Scientist: The target is a bacterial host attachment protein.

Target sequence: MSRTLIVITDGAHARFFLHEGPGMGLKPLSAEEMNADVPAGRDIMADRPGRSFSSVSEGRSAMEPKSDPRELVEKAFVSSVLERAEKLFAGQDAARIVIAADPGSLGEIRKALPHGLKDKLTATLDKDLTKIPVKDLPKHFEGVLAV

Starting nanobody sequence: QVQLQESGGGLVAAGGSLRLSCAASGNTISGRAMGWYRQAPGKERELVASIFDEDFINYADSVKGRFTISRDNAKNTVYLAMASLKPEDTAVYYCAAAKSTSITFYNMNNPPNLYWGQGTQVTVSS

Predicted structure:
């Protein structure tokens, strides 16, 4: 019986599932879900009368594209998701991994993918499925898994 | 719609080299996962190599170190450079393209949702 670890993320939320065999659907690993803390950016940015975050935006324009603070947070979150995915892959004795994420997160995932997972990655899906109810998730994977 | 046409196959002696080309038309291959598959007589079609970009390339174990996949998006073409060819590499080689940019990598035999080329024969003589 071959198990597939499924990772669904959008750069701020991550959900993990196991596909344990043909017709078995997706088993949630609910205790492993991750959510990035949203920075108090409104207290730093546009809600301040002094336009302090406009200065960051202006600095961002001068420093584009490498140092966008939002990108750094998303990059760190993606790294954390992949670290958890690697531990779950081993701990659940999975044989394959499938990742679904928005385009930006997939870009970071491909750059940060641990060596031990590269050969096990069966597919990536360029879809943000983080808000899809569990009952509706299997149809999104029909082209990849025998759900 | 993407139409795929393979070329560069033929007869080659063991130890020799060939370079396969896959010209795409009808739409761009930019942003699509691309792959080469092969099917020997009496066997299932198998993935040989796949590429999304320069940092995300995969090879079957049987061809690692001997085959190199590459793409040239400006020419809308994918290549398979084959070196140190063996008689067991004899097969029809097929180019494939993902139908959707939502699916960027496959590592499995006979996956759904691919555009397929017509195939080109590679024969390696002993």
């Amino acid at each position: 019986m071959s198990r597939t670890l499924i990772v669904i993320t959008d750069g701020a939320h991550a959900r993990f599932f196991l596909h344990e065999g043909p017709g078995m659907g997706l088993k949630p690993l609910s205790a492993e879900e991750m959510n990035a803390d949203v920075p108090a950016g409104r207290d730093i940015m546009a809600d301040r009368p002094g336009r302090s975050f406009s200065s960051v935006s202006e600095g961002r324009s001068a420093m584009e594209p490498k140092s966008d603070p939002r990108e750094l947070v998303e990059k760190a979150f993606v790294s954390s998701v992949l670290e958890r995915a690697e531990k779950l892959f081993a701990g659940q004795d999975a044989a394959r991994i499938v990742i679904a994420a928005d385009p930006g997160s997939l870009g970071e995932i491909r750059k940060a993918l641990p060596h031990g997972l590269k050969d096990k990655l069966t597919a990536t899906l360029d879809k943000d499925l983080t808000k899809i109810p569990v009952k509706d998730l299997p149809k999104h994977f029909e082209g990849v898994l025998a759900v | 719609q993407v139409q795929l046409q393979e070329s560069g196959g033929g007869l080659v002696a063991a130890g020799g080299s060939l370079r396969l080309s896959c010209a795409a038309s009808g739409n761009t291959i930019s942003g699509r996962a691309m792959g080469w598959y092969r099917q020997a007589p009496g066997k299932e079609r198998e993935l040989v190599a796949s590429i999304f970009d320069e940092d995300f390339i995969n090879y079957a174990d049987s061809v690692k170190g001997r085959f190199t996949i590459s793409r040239d998006n400006a020419k809308n073409t994918v290549y398979l450079a084959m070196a140190s060819l063996k008689p067991e590499d004899t097969a029809v080689y097929y180019c494939a393209a993902a139908k959707s940019t939502s699916i960027t990598f496959y590592n499995m035999n006979n996956p759904p949702n691919l555009y397929w080329g017509q195939g080109t024969q590679v024969t390696v003589s002993s």

Colleague: All structures and binding effects here are model predictions, and experiments might show something different.

Scientist: Numbering each chain sequentially, what does Y106R in the nanobody's CDR3 do?

Colleague: It scores below the starting design. It trades an aromatic ring for a flexible positive side chain, but neither version has a reliable pose, so contacts can't explain the drop.

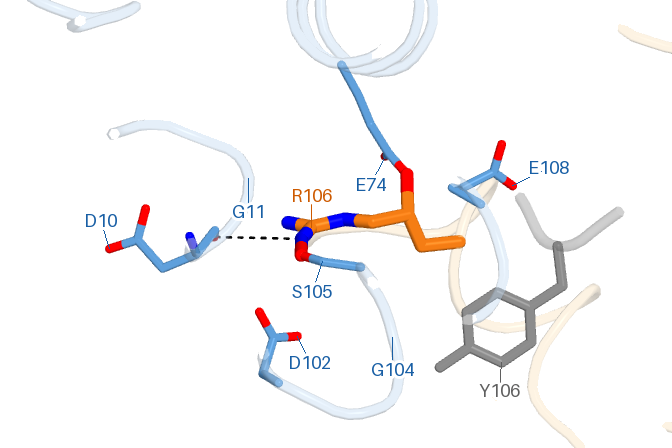
Y106R, with the old binder overlaid on the new pose, near target Asp102, Ser105 and Glu108; the old side chain is gray, the new one orange and target residues blue. The close-ups each come from a single predicted structure, whose polar contacts are dashed; the description keeps to bonds found in a majority of the models.

Scientist: What about F105E, one position earlier?

Colleague: It underperforms in silico. An acid replaces a hydrophobic ring, and the binder's placement remains uncertain.

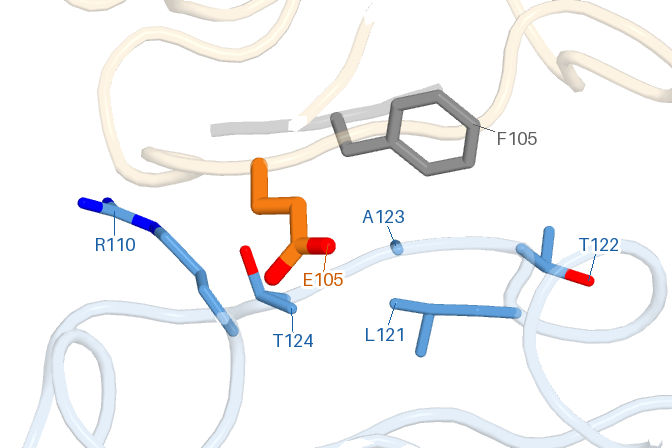
F105E with target Arg110 and Leu121 through Thr124.

Scientist: And Y106D+N107Y together?

Colleague: The pair is inferior by the score. It shifts a tyrosine along CDR3 and leaves a negative charge behind. No convincing pose emerges, and the two effects can't be separated.

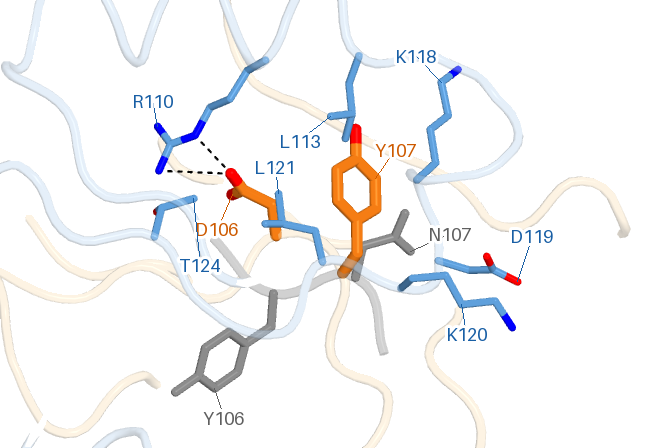
Y106D+N107Y, overlaid, with target Arg110, Lys118, Leu121 and Thr124.

Scientist: Suppose N107Y comes with a CDR2 swap instead, as F52D+N107Y?

Colleague: Predicted binding is reduced, again without a dependable pose. Both pairs contain Tyr107, but each also replaces an aromatic residue with aspartate, so I can't single it out.

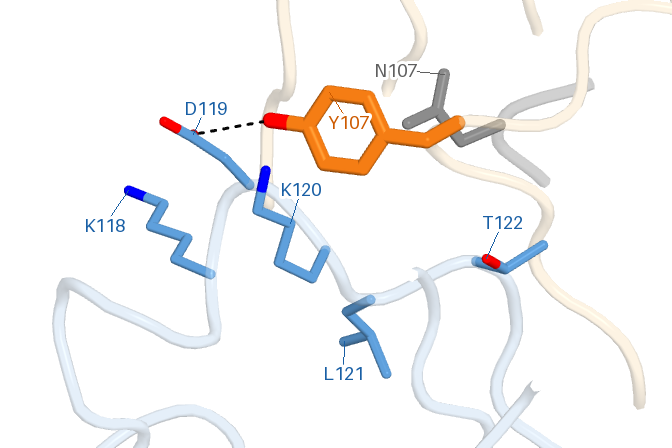
N107Y with target Lys118 through Thr122.

Scientist: How does I103R fare in CDR3?

Colleague: It scores below the start. A branched hydrophobic side chain becomes long and charged, and the binding geometry stays unresolved. The starting sequence remains the template, the design we build on.

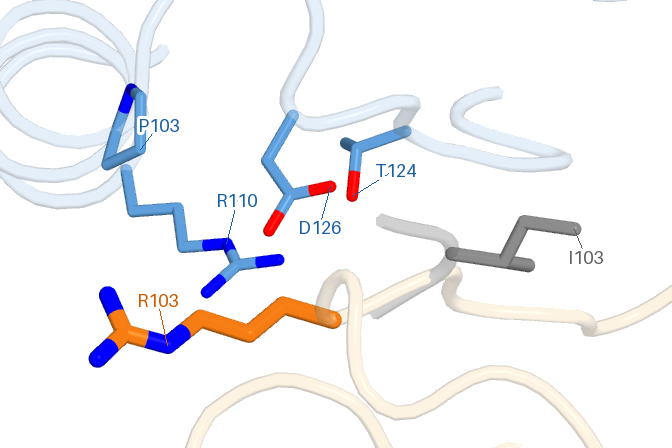
I103R with target Pro103, Arg110, Thr124 and Asp126.

Scientist: What happens with F105Y?

Colleague: It is predicted to stabilize the complex greatly, and becomes the template. The binder now has a well-defined pose, with Tyr105 resting against the target's loop residue Gly143 and hydrogen bonding to its backbone. Tyrosine adds only a hydroxyl to phenylalanine, so that group probably anchors the loop. Around it, binder residues 102, 104 and 106 make backbone hydrogen bonds to target Asp126, Thr124 and Thr122, much like neighboring strands in a sheet.

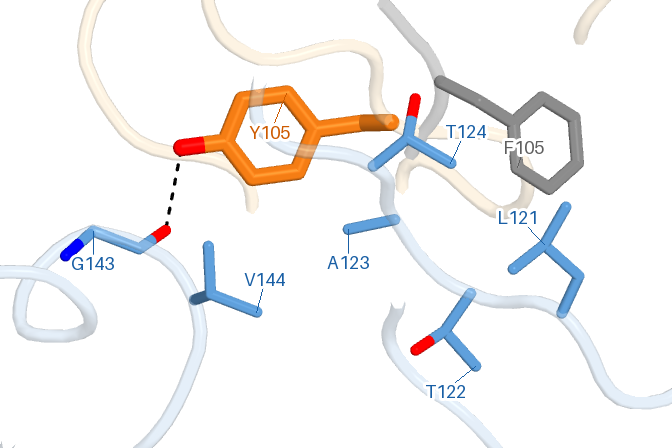
F105Y with target Leu121 through Thr124, Gly143 and Val144.

Scientist: With Tyr105 in place, what does S102L do in CDR3?

Colleague: It scores far below the template. Ser102 pairs its backbone with Asp126 on the target's strand, and with leucine the pose is no longer trustworthy. Leucine has the same backbone groups, so its bulk or hydrophobicity may disturb the way the loop lies.

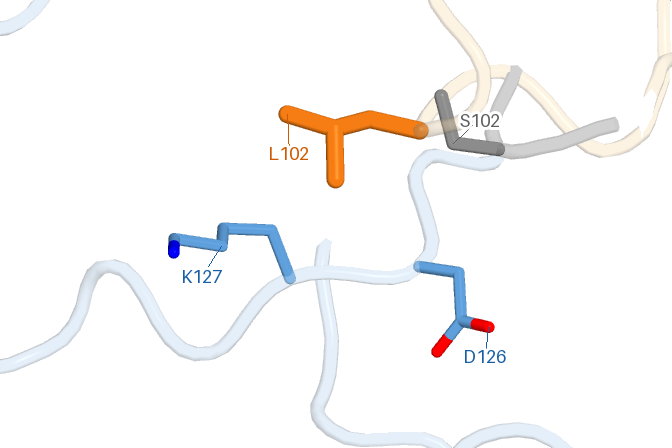
S102L with target Asp126 and Lys127.

Scientist: And T104E, in the same stretch?

Colleague: Predicted binding is reduced, despite new contacts. Glu104 keeps threonine's backbone bond to target Thr124, adds another hydrogen bond to it, and forms a salt bridge with Arg110 on a target helix. Binder Asn107 also gains a backbone bond to target Thr122. However, binder Phe52 comes away from Arg110, and binder Phe56 from target Leu113. The lost aromatic packing may be worth more than the polar gains, which must compete with water.

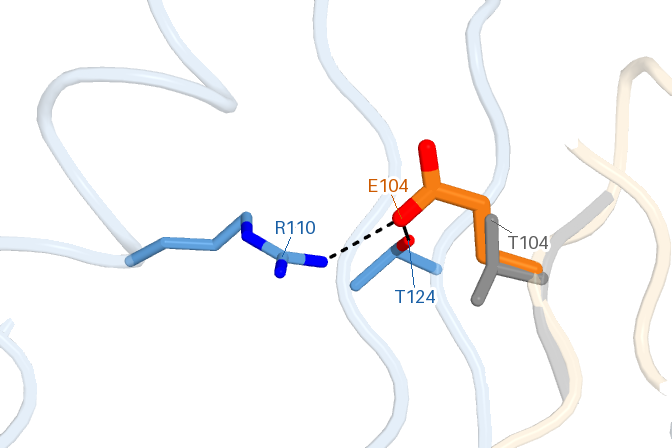
T104E with target Arg110 and Thr124.

Scientist: What about F52H in CDR2?

Colleague: It is strongly predicted to destabilize the complex. Phe52 lies against target Arg110, whereas the smaller, more polar histidine makes no lasting contact. Binder Phe56 also loses target Lys118, and binder Tyr106 loses a hydrogen bond to target Thr124. I infer that the phenyl ring, a good partner for arginine, helps seat its neighbors too.

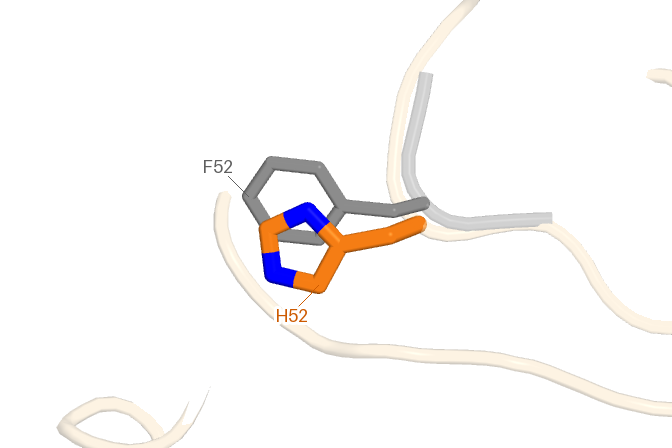
F52H, overlaid, with no target residue near enough to draw.

Scientist: Back in CDR3, how does N107S compare?

Colleague: It is far inferior by the score. Asn107 only grazes target Thr122, yet serine leaves the pose uncertain. So light a contact doesn't explain so large a loss; the longer side chain may support the loop's shape.

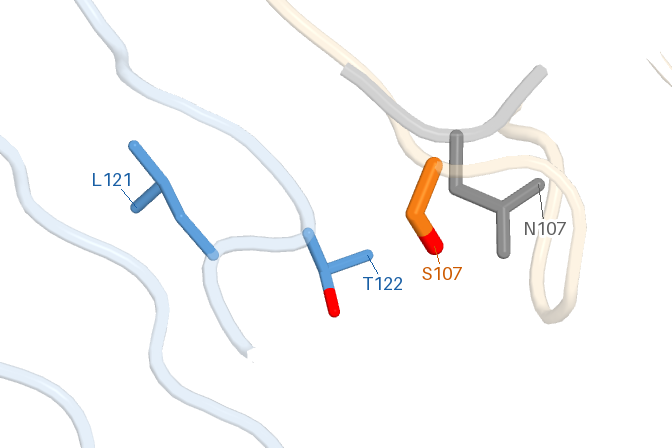
N107S with target Leu121 and Thr122.

Scientist: And the two aromatic swaps F56W+Y105F?

Colleague: They underperform badly in silico, with no reliable pose. In the template, CDR2's Phe56 nestles against target Leu113, Lys118 and Leu121, where tryptophan might be too large. But Y105F removes the hydroxyl that bonds to target Gly143 and restores the starting residue. That could account for the loss by itself, so tryptophan's effect is unknown.

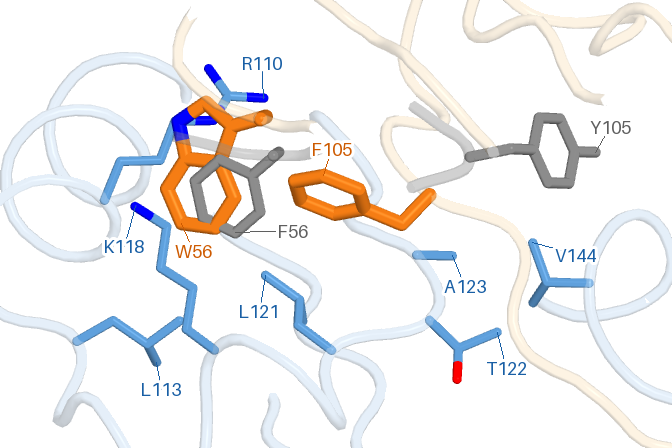
F56W+Y105F with target Arg110, Leu113, Lys118, Leu121 and Val144.

Scientist: What does N107L give?

Colleague: Predicted binding is essentially unchanged, and the template keeps asparagine. Leucine brushes target Asp119 and Leu121 as well as Thr122. It resembles asparagine in size and branching, so, given the serine result, shape may matter more here than polarity.

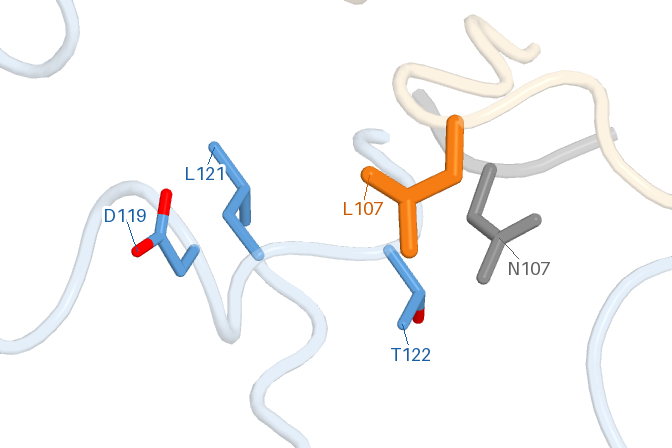
N107L with target Asp119, Leu121 and Thr122.

Scientist: How about S102T+Y106D?

Colleague: That variant scores far below the template and has no settled pose. Ser102's backbone bond to target Asp126 can no longer be assigned, nor can Tyr106's contacts. That tyrosine lies along target Leu121 through Thr124 and hydrogen bonds to Arg110 and Thr124, besides its backbone bond to Thr122. Aspartate can't cover the same surface, which makes it a likely cause, though threonine's extra methyl could contribute.

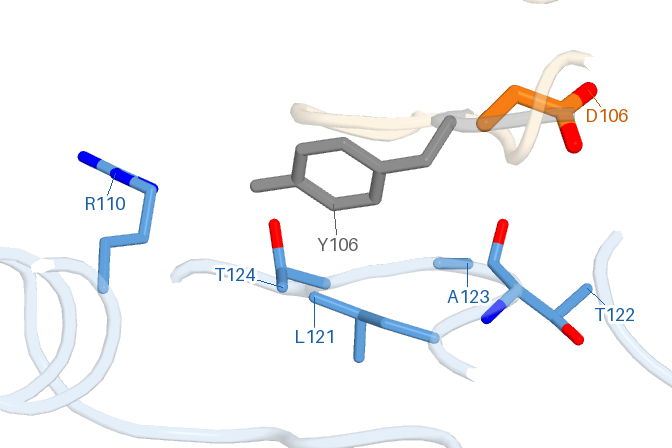
Y106D with target Arg110 and Leu121 through Thr124.

Scientist: What is the effect of N58K in CDR2?

Colleague: It outperforms the template in silico and is carried forward. Asn58 has no persistent contact, while the longer lysine just reaches target Lys118 and Asp119 on a helix. Attraction to the aspartate may help, but the contact is faint and no salt bridge is predicted.

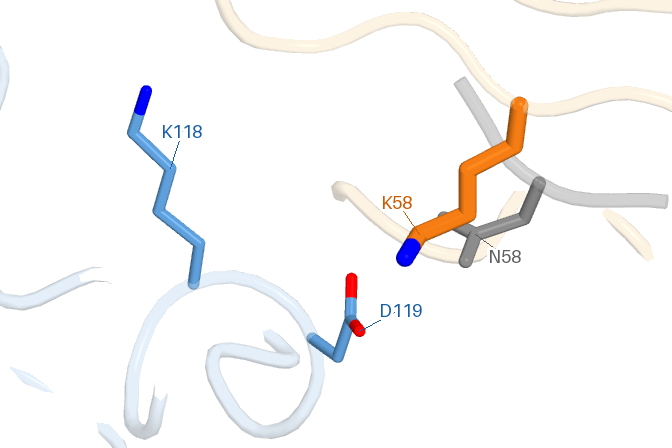
N58K with target Lys118 and Asp119.

Scientist: And F52Y+Y106L on that template?

Colleague: Predicted binding is greatly reduced. Tyr52 still rests on target Arg110, as phenylalanine does. Leu106 keeps the backbone bond to target Thr122 and the packing on Leu121, but loses tyrosine's packing along Thr122 through Thr124 and its hydrogen bonds to Arg110 and Thr124. That points toward position 106, although neither swap appears alone.

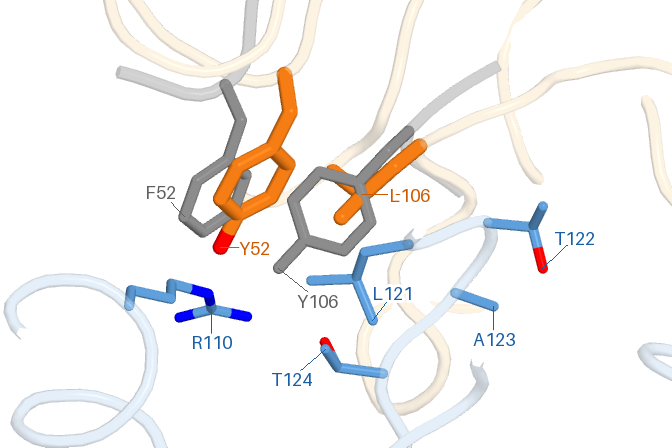
F52Y+Y106L with target Arg110 and Leu121 through Thr124.

Scientist: What do T104Y+Y105N do in CDR3?

Colleague: They are far inferior by the score. The pose becomes doubtful, and with it Thr104's backbone bond to target Thr124 and Tyr105's hold on target Gly143. Asparagine can donate a hydrogen bond but may be too short, and a ring at 104 may crowd the strand pairing. Either could be responsible.

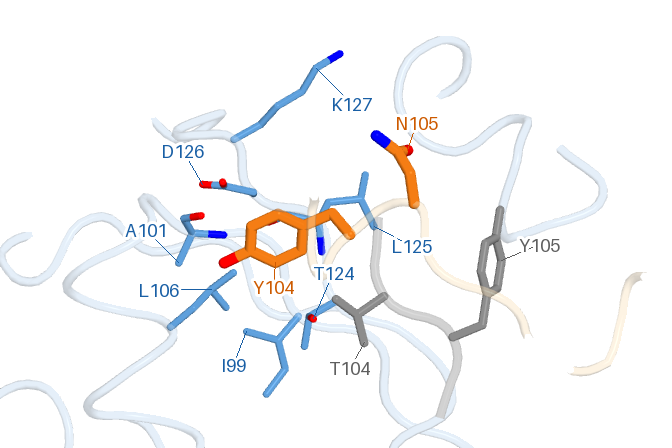
T104Y+Y105N, overlaid on the template's pose, with target Leu106 and Thr124 through Lys127.

Scientist: How about I57T+A98P, in CDR2 and CDR3 respectively?

Colleague: Predicted binding is improved, and both swaps join the template. Neither position holds a contact with the target, before or after. Elsewhere, binder Ile103 gains packing on target Gly143 and binder Asn107 gains a backbone bond to target Thr122, while binder Phe56 loses target Leu121. The effect looks indirect. Proline may restrain the base of CDR3, or threonine may adjust CDR2, but I can't credit either alone.

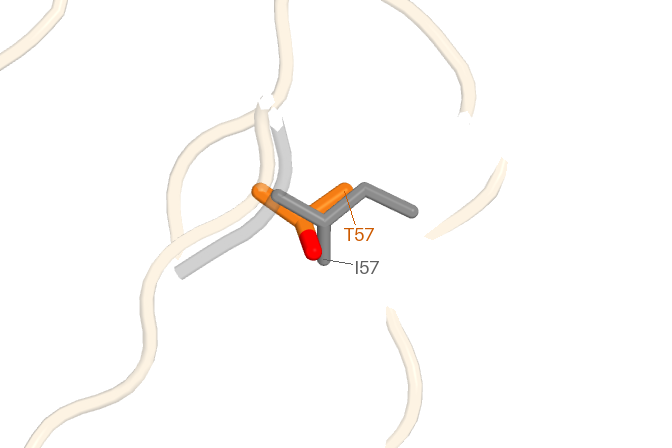
I57T, with no target residue near enough to draw.

Scientist: And Y105H?

Colleague: It scores far below the template. Tyr105 hydrogen bonds to the backbone of target Gly143, whereas histidine gives no dependable pose. Histidine is aromatic and can donate a hydrogen bond, but it is shorter. Together with the other residues tried here, this suggests the site needs a donor at tyrosine's reach.

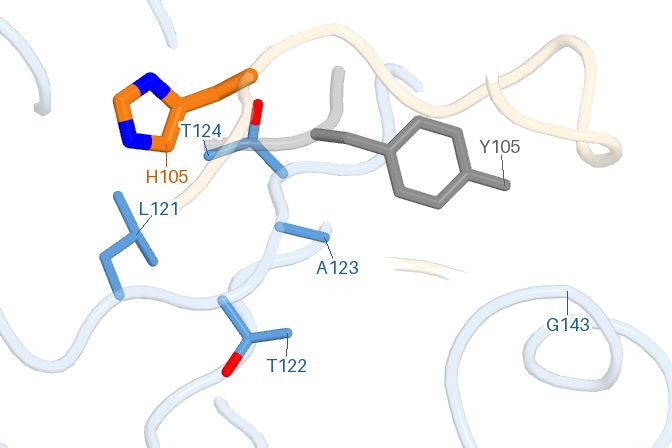
Y105H with target Leu121 through Thr124 and Gly143.

Scientist: Which design comes out best overall?

Colleague: The one carrying I57T+N58K+A98P+F105Y. It scores far above the start, and its interface is predicted with confidence.

Final sequence: QVQLQESGGGLVAAGGSLRLSCAASGNTISGRAMGWYRQAPGKERELVASIFDEDFTKYADSVKGRFTISRDNAKNTVYLAMASLKPEDTAVYYCAAPKSTSITYYNMNNPPNLYWGQGTQVTVSS

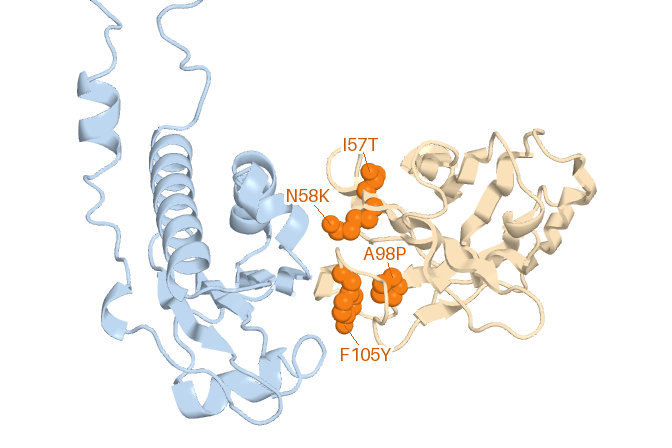
The whole final complex, with the target pale blue, the binder pale orange and side chains that differ from the start as orange spheres.

Scientist: So what does this target want from a binder?

Colleague: The predictions favor a CDR3 that runs alongside the target's strand, with backbone bonds from binder Ser102 to Asp126, Thr104 to Thr124, and Tyr106 and Asn107 to Thr122. Small polar side chains suit 102 and 104, and asparagine or the similarly sized leucine suits 107.

They also favor two tyrosines. Binder Tyr105 reaches the backbone of target Gly143, and binder Tyr106 covers target Leu121 through Thr124 while hydrogen bonding to Arg110 and Thr124. Hydrophobic packing completes the interface, with binder Ile103 on target Gly143 and Val144, binder Phe52 on target Arg110, and binder Phe56 on target Arg110, Leu113 and Lys118. Lysine at binder position 58 and the Thr57 and Pro98 pair help in the model without being among the final contacts.

The predictions argue against replacing either tyrosine, and against leucine at 102, serine at 107 or histidine at 52. They also warn against adding a salt bridge to target Arg110 at the expense of the aromatic packing around it.